The binder covers a largely helical surface of its target, a putative cytochrome c′ from Alphaproteobacteria. Two stretches of the target chain make up this surface, mixing methionine, alanine and leucine side chains with acidic and polar ones. The binder is an 85-residue minibinder that presents mainly its second and third helices.

Target sequence: MRKLLITAVLAALPAAAIADEMAEKTVEARQGYYKLLGANMHILAGMAKGDIAYDGARAQTAADNLMTLTQYNLGHLYTPGTSSEDVKGSDALPKIWNDFAGVQEKGMAFVAAVEELNAMAGLDRASLGKAVQQVGGACKGCHDNYRAKD

Starting binder sequence: DKLELFREYREAFRRAEDPRVKRRIAFRGFKIGRELIRELPPKKKEEFKKEYRKAYRRYKRKRRNREEAERAILAAFEIYLRILE

Backbone model:
């Protein structure tokens, strides 16, 4: 009977390569979160502009979805090493990791704008339109300070 | 009675100490409040829109910390109650 000696060589990625893959997946997860925000904002903005017929119940559903997304701890996905300098495709400026207070202020402004949108979206198109503008302003406020430019 | 439940959510928000619990209470409470506002006559809805927008302009630039955000949320509860009562 022949004894089979099998040396199982673990095909281990180098520690740097494993860390690079995890950083890329983290950036992808952040991008996925923003795609969810965008899908609901597209519906709401479309109704505000008249490209989508206004429907109070549908507008309220999209606003509720945005409000639900504000409950998610997105900050957990901003691990060190995932900035625009670390990961190809990341739009997150490195200064985020040195200015958590400023990022938190913009986050609270965004939540406040979504709260108003959530209160207004289902009432009528004009109220939806004003609230969508406030959310867009909050998004721009964060982007201007913490997002890599083209 | 949804209005009584909404009042209970406001009081629960005031009593809670953990900011995450406060956010969950507010989230659930305002779902009830929105249902109540949707059922109001048009004139009451217009009054709600006016008062809510005025409060938002007053507080949106003052949400710099936890205490200011919580005051803004309490102000929102009071606007709902003023309109619904």
């Amino acid at each position: 009977m022949r004894k089979l000696l099998i040396t199982a060589v673990l095909a281990a990625l180098p520690a740097a390569a494993i860390a690079d893959e995890m950083a890329e997946k983290t950036v992808e997860a952040r991008q996925g979160y923003y795609k969810l925000l965008g899908a609901n904002m597209h519906i709401l903005a479309g109704m505000a502009k008249g490209d989508i017929a206004y429907d109070g119940a549908r507008a309220q559903t999209a606003a509720d979805n945005l409000m639900t997304l504000t409950q998610y701890n997105l900050g957990h996905l901003y691990t060190p090493g995932t900035s625009s300098e670390d990961v190809k495709g990341s739009d997150a400026l490195p200064k985020i990791w040195n200015d958590f207070a400023g990022v938190q202020e913009k986050g609270m402004a965004f939540v406040a704008a979504v709260e108003e949108l959530n209160a207004m979206a289902g009432l009528d198109r004009a109220s939806l339109g004003k609230a969508v503008q406030q959310v867009g302003g909050a998004c721009k406020g964060c982007h201007d300070n913490y997002r890599a430019k083209d | 009675d949804k209005l009584e439940l909404f009042r209970e959510y406001r009081e629960a928000f005031r009593r809670a100490e953990d900011p995450r619990v406060k956010r969950r209470i507010a989230f659930r409470g305002f779902k009830i409040g929105r249902e109540l506002i949707r059922e109001l006559p048009p004139k009451k809805k217009e009054e709600f829109k006016k008062e809510y927008r005025k409060a938002y302009r007053r507080y949106k630039r003052k949400r710099r910390n936890r205490e200011e955000a919580e005051r803004a949320i309490l102000a929102a509860f009071e606007i709902y109650l003023r309109i619904l009562e």

All structures and binding effects here are computed rather than measured.

At the start, the binder's helix 2 places F27 against target M67 and R34 against target D64, N118 and A119. Its helix 3 lays F48, K49, Y52 and Y56 along the target from A112 to Q134, and R63, in the following loop, pairs with target E115. Each variant is made from the best design so far, called the baseline, and compared with it. Mutations always refer to the binder.

## Variant 1: E46I

Against the target, the E46I form is predicted to perform worse than the baseline. E46, on helix 3, sits near target D124, and removing one of two neighboring negative charges might seem helpful. Yet the isoleucine variant yields no reliable model of the complex. The old contact does not explain the loss, and E46 stays.

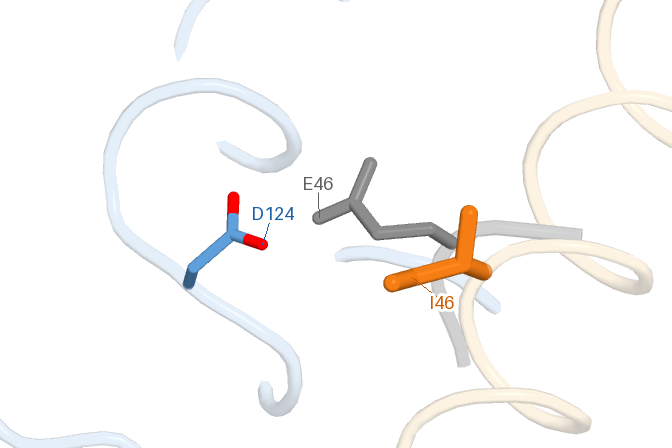
E46I beside target D124, with the old side chain in gray, the new one in orange and target residues in blue. Here and below, any dashes link polar atoms that lie close in one sampled model; the discussion ignores those that don't recur across predictions.

## Variant 2: F27Y/R34M/I37D/N65L

After F27Y/R34M/I37D/N65L, the binder is expected to bind far more loosely. In the baseline, F27 rests on target M67 and R34 forms a salt bridge with target D64, while I37 and N65 only graze target L123 and M108. The variant cannot be placed with confidence. Losing the salt bridge or putting a charge near a leucine could hurt, but no single mutation can be blamed, and all are dropped.

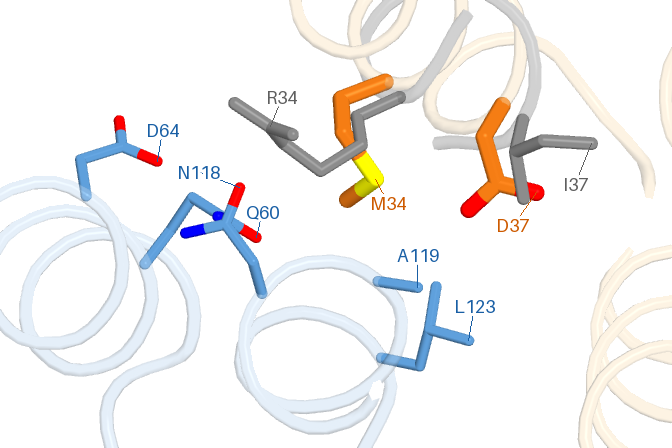
R34M and I37D, laid onto the earlier design's pose, with target Q60, D64, N118, A119 and L123.

## Variant 3: F48Y

Predicted affinity following F48Y stays about level with the baseline. F48, on helix 3, lies against target A119 and L123, whereas the tyrosine keeps only L123. Helix 2 gains contacts with target G56, A57 and Q60, while helix 3 gives up contacts with A112, E116 and K130. These shifts may roughly cancel, and the baseline keeps its phenylalanine.

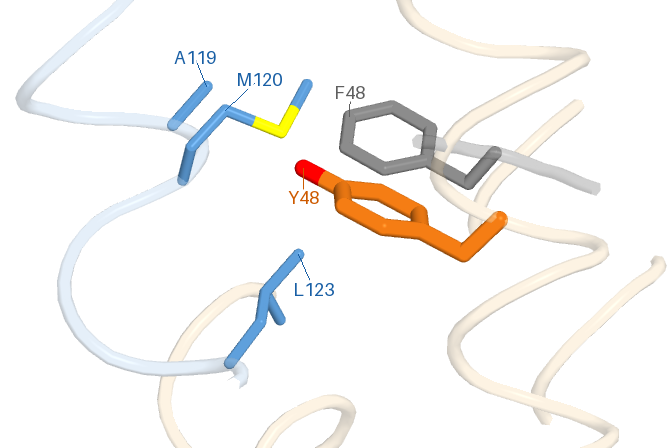
F48Y with target A119, M120 and L123.

## Variant 4: R34N

The R34N form is predicted to perform far better than the baseline. The arginine on helix 2 bridged to target D64, hydrogen-bonded to N118 and leaned on N118 and A119. Asparagine gives up the salt bridge and bonds to both the side chain and the backbone of N118.

A short amide can donate and accept hydrogen bonds with little flexibility to lose, and it may let the helix sit closer. Consistent with that, binder F27 now reaches target D64 and binder R38 meets target G122. R34N enters the baseline.

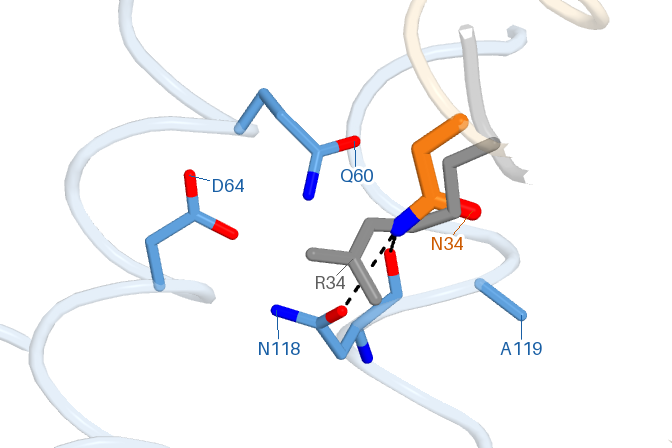
R34N with target Q60, D64, N118 and A119.

## Variant 5: R53N

After R53N, the modelled binder holds the target more loosely. R53, on helix 3, lies near the like-charged target K130, but in this baseline it also hydrogen-bonds to target S127. Asparagine loses that bond and only brushes target E116, and a bond from binder R23 to target T70 disappears too. The arginine's reach seems to outweigh any repulsion, so it stays.

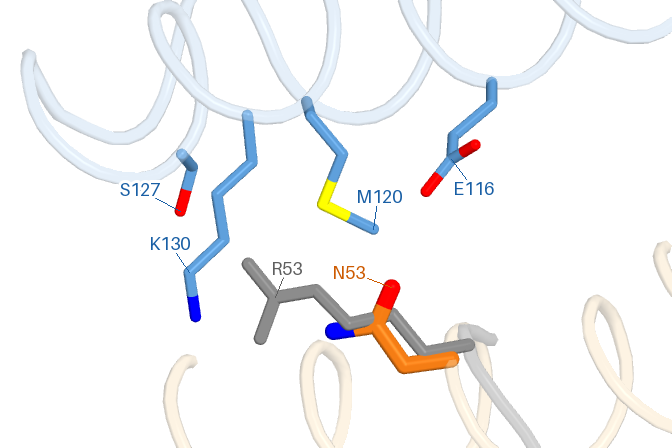
R53N with target E116, M120, S127 and K130.

## Variant 6: Y52N

Computed affinity falls sharply following Y52N. The tyrosine on helix 3 spreads across target E116, A119 and M120, and with asparagine no dependable binding arrangement emerges. A small amide probably cannot replace a broad ring over this partly nonpolar patch. Y52 is retained.

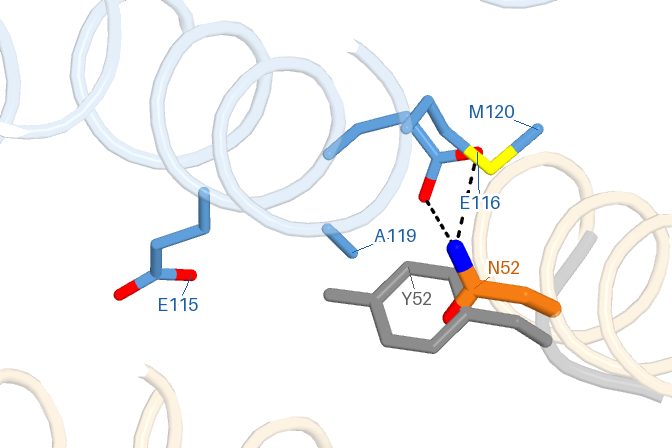
Y52N with target E115, E116, A119 and M120.

## Variant 7: N34Y

Against the target, the N34Y form is predicted to do worse than the baseline. Tyrosine trades the hydrogen bonds to target N118 for contact with Q60, G122 and L123. Binder R38 also loses target G122, and binder F48 loses A119. Like the original arginine, the ring may be too large for a spot that suits a compact amide. N34 remains.

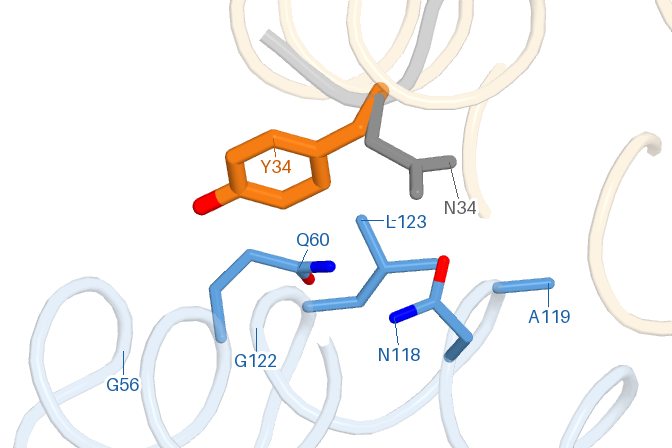
N34Y with target G56, Q60, N118, A119, G122 and L123.

## Variant 8: F30Q

After F30Q, the binder is expected to bind more tightly. F30, one turn from N34 on helix 2, had no lasting contact with the target. Glutamine hydrogen-bonds to the backbone of target E115 and rests against N118, a polar role that phenylalanine cannot play and a likely source of the gain.

Elsewhere, binder Y56 gains contact with target Q134, while R38 loses target G122 and R53 loses its bond to target S127. F30Q is carried forward.

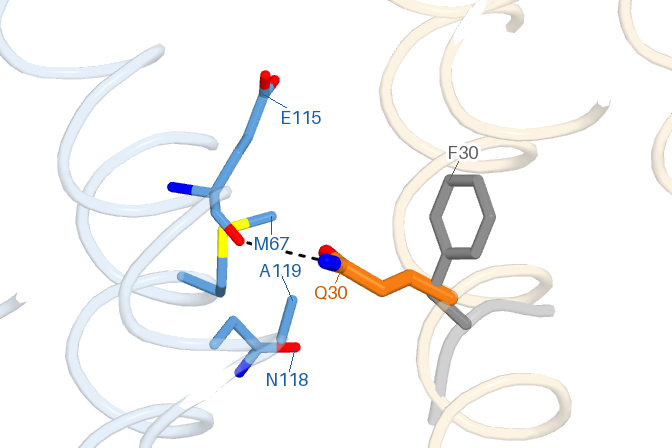
F30Q with target M67, E115, N118 and A119.

## Variant 9: R24T

Predicted affinity decreases following R24T. R24, on helix 2, only skims target Q71, and the threonine variant forms a hydrogen bond to Q71 through its own backbone. The contacts therefore do not account for the decline. Threonine's weaker preference for helices is one possibility, and R24 stays.

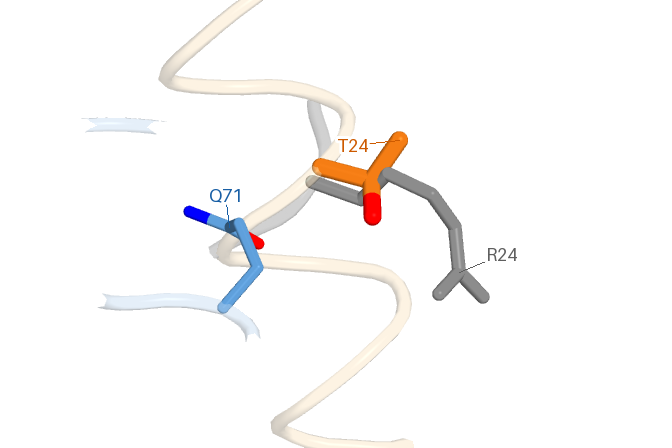
R24T with target Q71.

## Variant 10: Y52F

The Y52F form is predicted to perform worse than the baseline. Phenylalanine covers the same target residues as tyrosine, E116, A119 and M120, so no lost contact explains the result. The missing hydroxyl may matter because the ring borders acidic side chains, where a polar edge should be more comfortable. Tyrosine is kept.

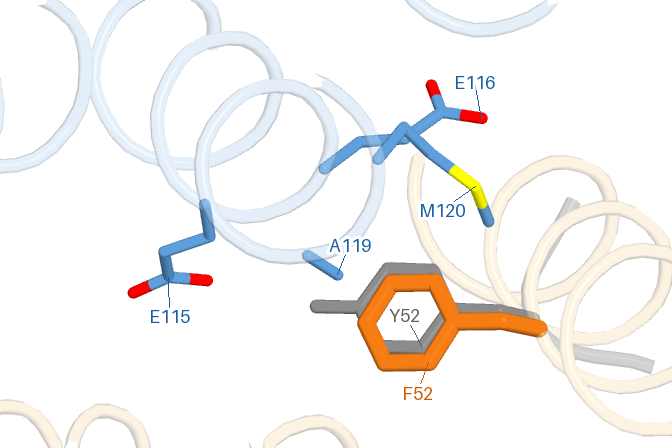
Y52F with target E115, E116, A119 and M120.

## Variant 11: Q30N/E46Y/R63V/I73L

After Q30N/E46Y/R63V/I73L, the binder is modelled as binding more loosely. N30 loses the glutamine's hold on target E115 and N118. V63 touches target M108 but gives up the arginine's contact with A112 and salt bridge with E115. Y46 finds no stable partner, and L73, on helix 4, stays at the fringe of target E115.

The lost polar contacts plausibly outweigh a new touch between binder R23 and target Q71, although the effects cannot be separated. The baseline is unchanged.

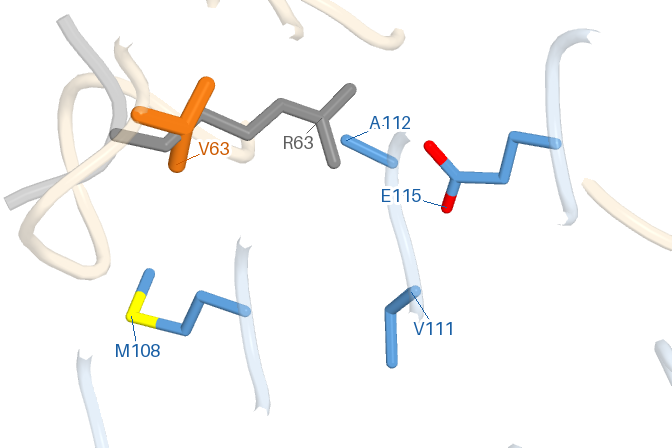
R63V with target M108, V111, A112 and E115.

## Variant 12: R23Y/Q30M/K49R/Y80L

Computed affinity drops steeply following R23Y/Q30M/K49R/Y80L. In the baseline, R23 lightly touches target T70 and Q71, and Y80 grazes target A119. Q30 bonds to the target's E115 backbone, and K49 lies along target M120 and L123 while pairing with D124.

The variant has no trustworthy docked model. Methionine cannot reproduce the glutamine's hydrogen bond, and arginine may fit the lysine's site poorly, but neither idea is tested alone. None of these mutations is kept.

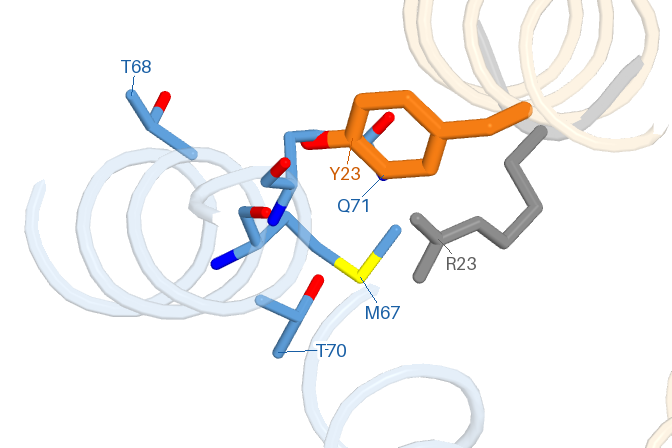
R23Y, laid onto the earlier design's pose, with target M67, T68, T70 and Q71.

## Variant 13: R28Q/R61G/R63Y/R64H

Against the target, the R28Q/R61G/R63Y/R64H form is predicted to outperform the baseline. The new contacts come from the loop after helix 3. Y63 gives up the salt bridge with target E115 and spreads over M108, A109 and A112, a nonpolar patch well suited to a ring. H64 hydrogen-bonds to target E105, where the arginine had only grazed M108.

Positions 28 and 61 have no regular target contact before or after, though glycine could help the loop settle. Credit belongs to the set, which becomes part of the baseline.

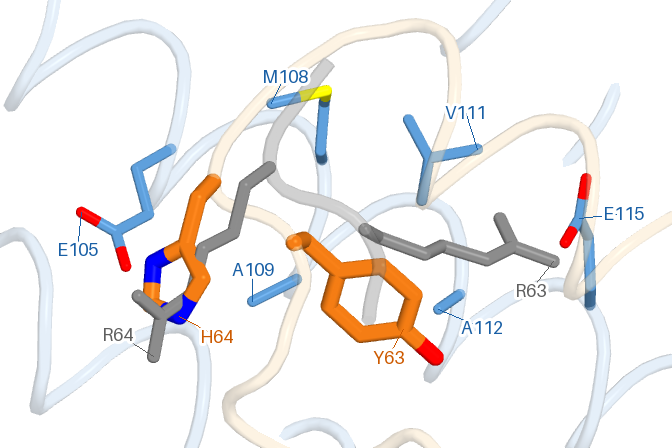
R63Y and R64H with target E105, M108, A109, V111, A112 and E115.

## Variant 14: R24L/F27I/Y52H/Y63L

After R24L/F27I/Y52H/Y63L, the binder is expected to bind about as before. H52 keeps the tyrosine's contacts and adds hydrogen bonds to target E115 and E116, which fits the idea that a ring with a polar edge suits this site. Binder Q30 also engages E115 more fully.

In exchange, L24 loses the arginine's backbone bond to target Q71, I27 loses target D64 and T68, and L63 loses target A109. Binder H64 shifts from target E105 to M108. Gains and losses may balance, and the baseline stands.

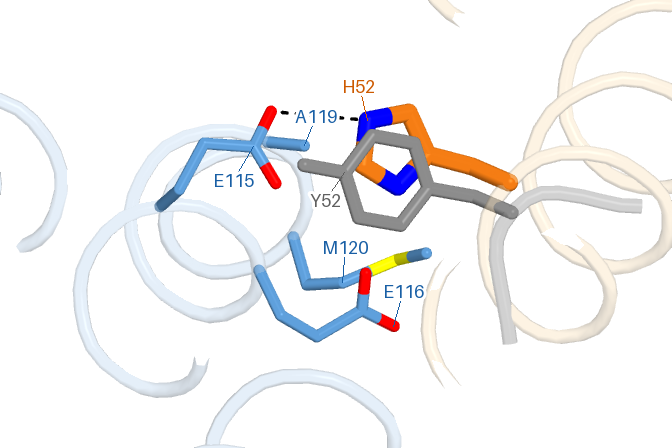
Y52H with target E115, E116, A119 and M120.

## Variant 15: Q30N

Predicted affinity declines following Q30N, this time made on its own. Asparagine has the same amide as glutamine on a chain one carbon shorter. It loses the bond to the target's E115 backbone and only just reaches N118. The position appears to need length as well as polarity, so Q30 stays.

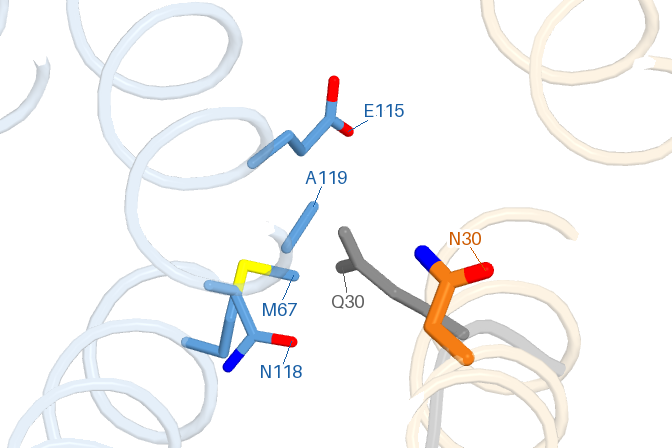
Q30N with target M67, E115, N118 and A119.

## Variant 16: R24K/K49F/Y52F/R53K

The R24K/K49F/Y52F/R53K form is predicted to perform far worse than the baseline. No convincing complex is obtained. The lysine swaps preserve charge near target Q71 and K130, but K49F removes the partner of target D124, and Y52F was already unfavorable alone. Stripping polar groups from helix 3 beside acidic target residues is a plausible cause, though unproven. The set is discarded.

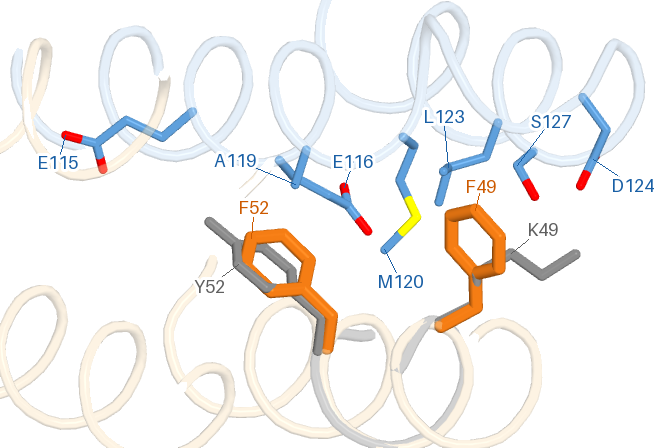
Y52F and K49F, laid onto the earlier design's pose, with target E115, E116, A119, M120, L123, D124 and S127.

## Variant 17: I79V

After I79V, modelled binding is essentially unchanged. Position 79 is on helix 4, and neither side chain makes sustained contact with the target. Trimming a carbon away from the interface appears harmless, but the baseline keeps I79.

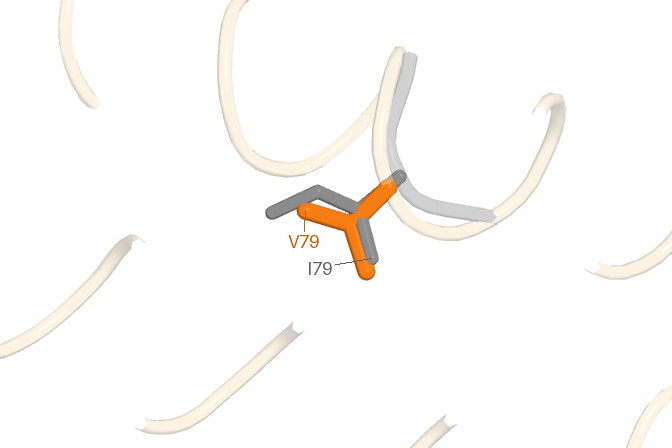
I79V, with no target residue close enough to be drawn.

## Variant 18: E39G

Computed affinity is maintained following E39G. This helix 2 position has no persistent target contact as either glutamate or glycine. Glycine generally destabilizes helices, yet no clear cost shows here. With no gain either, E39 stays.

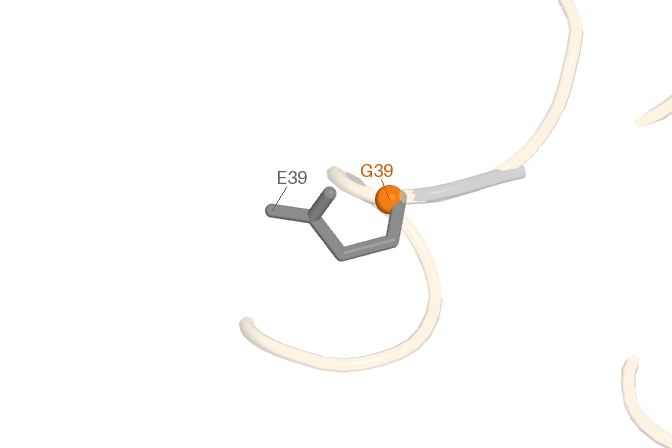
E39G, with no target residue near enough to be shown.

## What the target wants

The best design is variant 13, which carries R28Q/F30Q/R34N/R61G/R63Y/R64H. It has a confidently modelled interface and is predicted to bind far better than the starting design.

Final binder sequence: DKLELFREYREAFRRAEDPRVKRRIAFQGQKIGNELIRELPPKKKEEFKKEYRKAYRRYKGKYHNREEAERAILAAFEIYLRILE

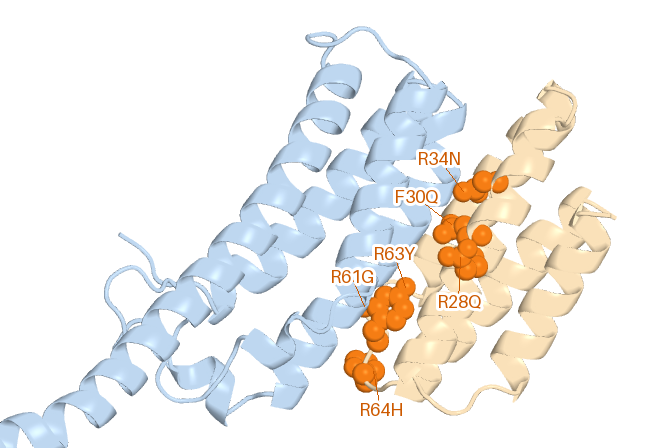
The whole final complex, with the target in pale blue, the binder in pale orange and side chains that differ from the start as orange spheres.

On the binder's helix 2, the predictions favor amides of the right length: a short asparagine at 34 for target N118, and a longer glutamine at 30 for the target's E115 backbone. Beside them, binder F27 covers target D64, M67, T68 and Q71.

On helix 3, they favor a ring with a polar edge at 52, over target E116, A119 and M120. Tyrosine does best among the single changes, and histidine is tolerated in combination. Binder F48 and Y56 extend the aromatic surface, and K49 lays its chain along target M120 and L123 while pairing with D124. In the loop, the favored design has Y63 over target M108, A109 and A112 and H64 at target E105, though these were only tested within a group.

The predictions argue against bulk at binder position 34, a shorter amide at 30, a small or purely nonpolar side chain at 52, and threonine at 24. They also warn against removing a charge merely because it lies near a like one, since E46I and R53N both fare worse. Salt bridges are not always worth preserving either: two of the three improvements give one up and gain hydrogen bonds or broader nonpolar contact.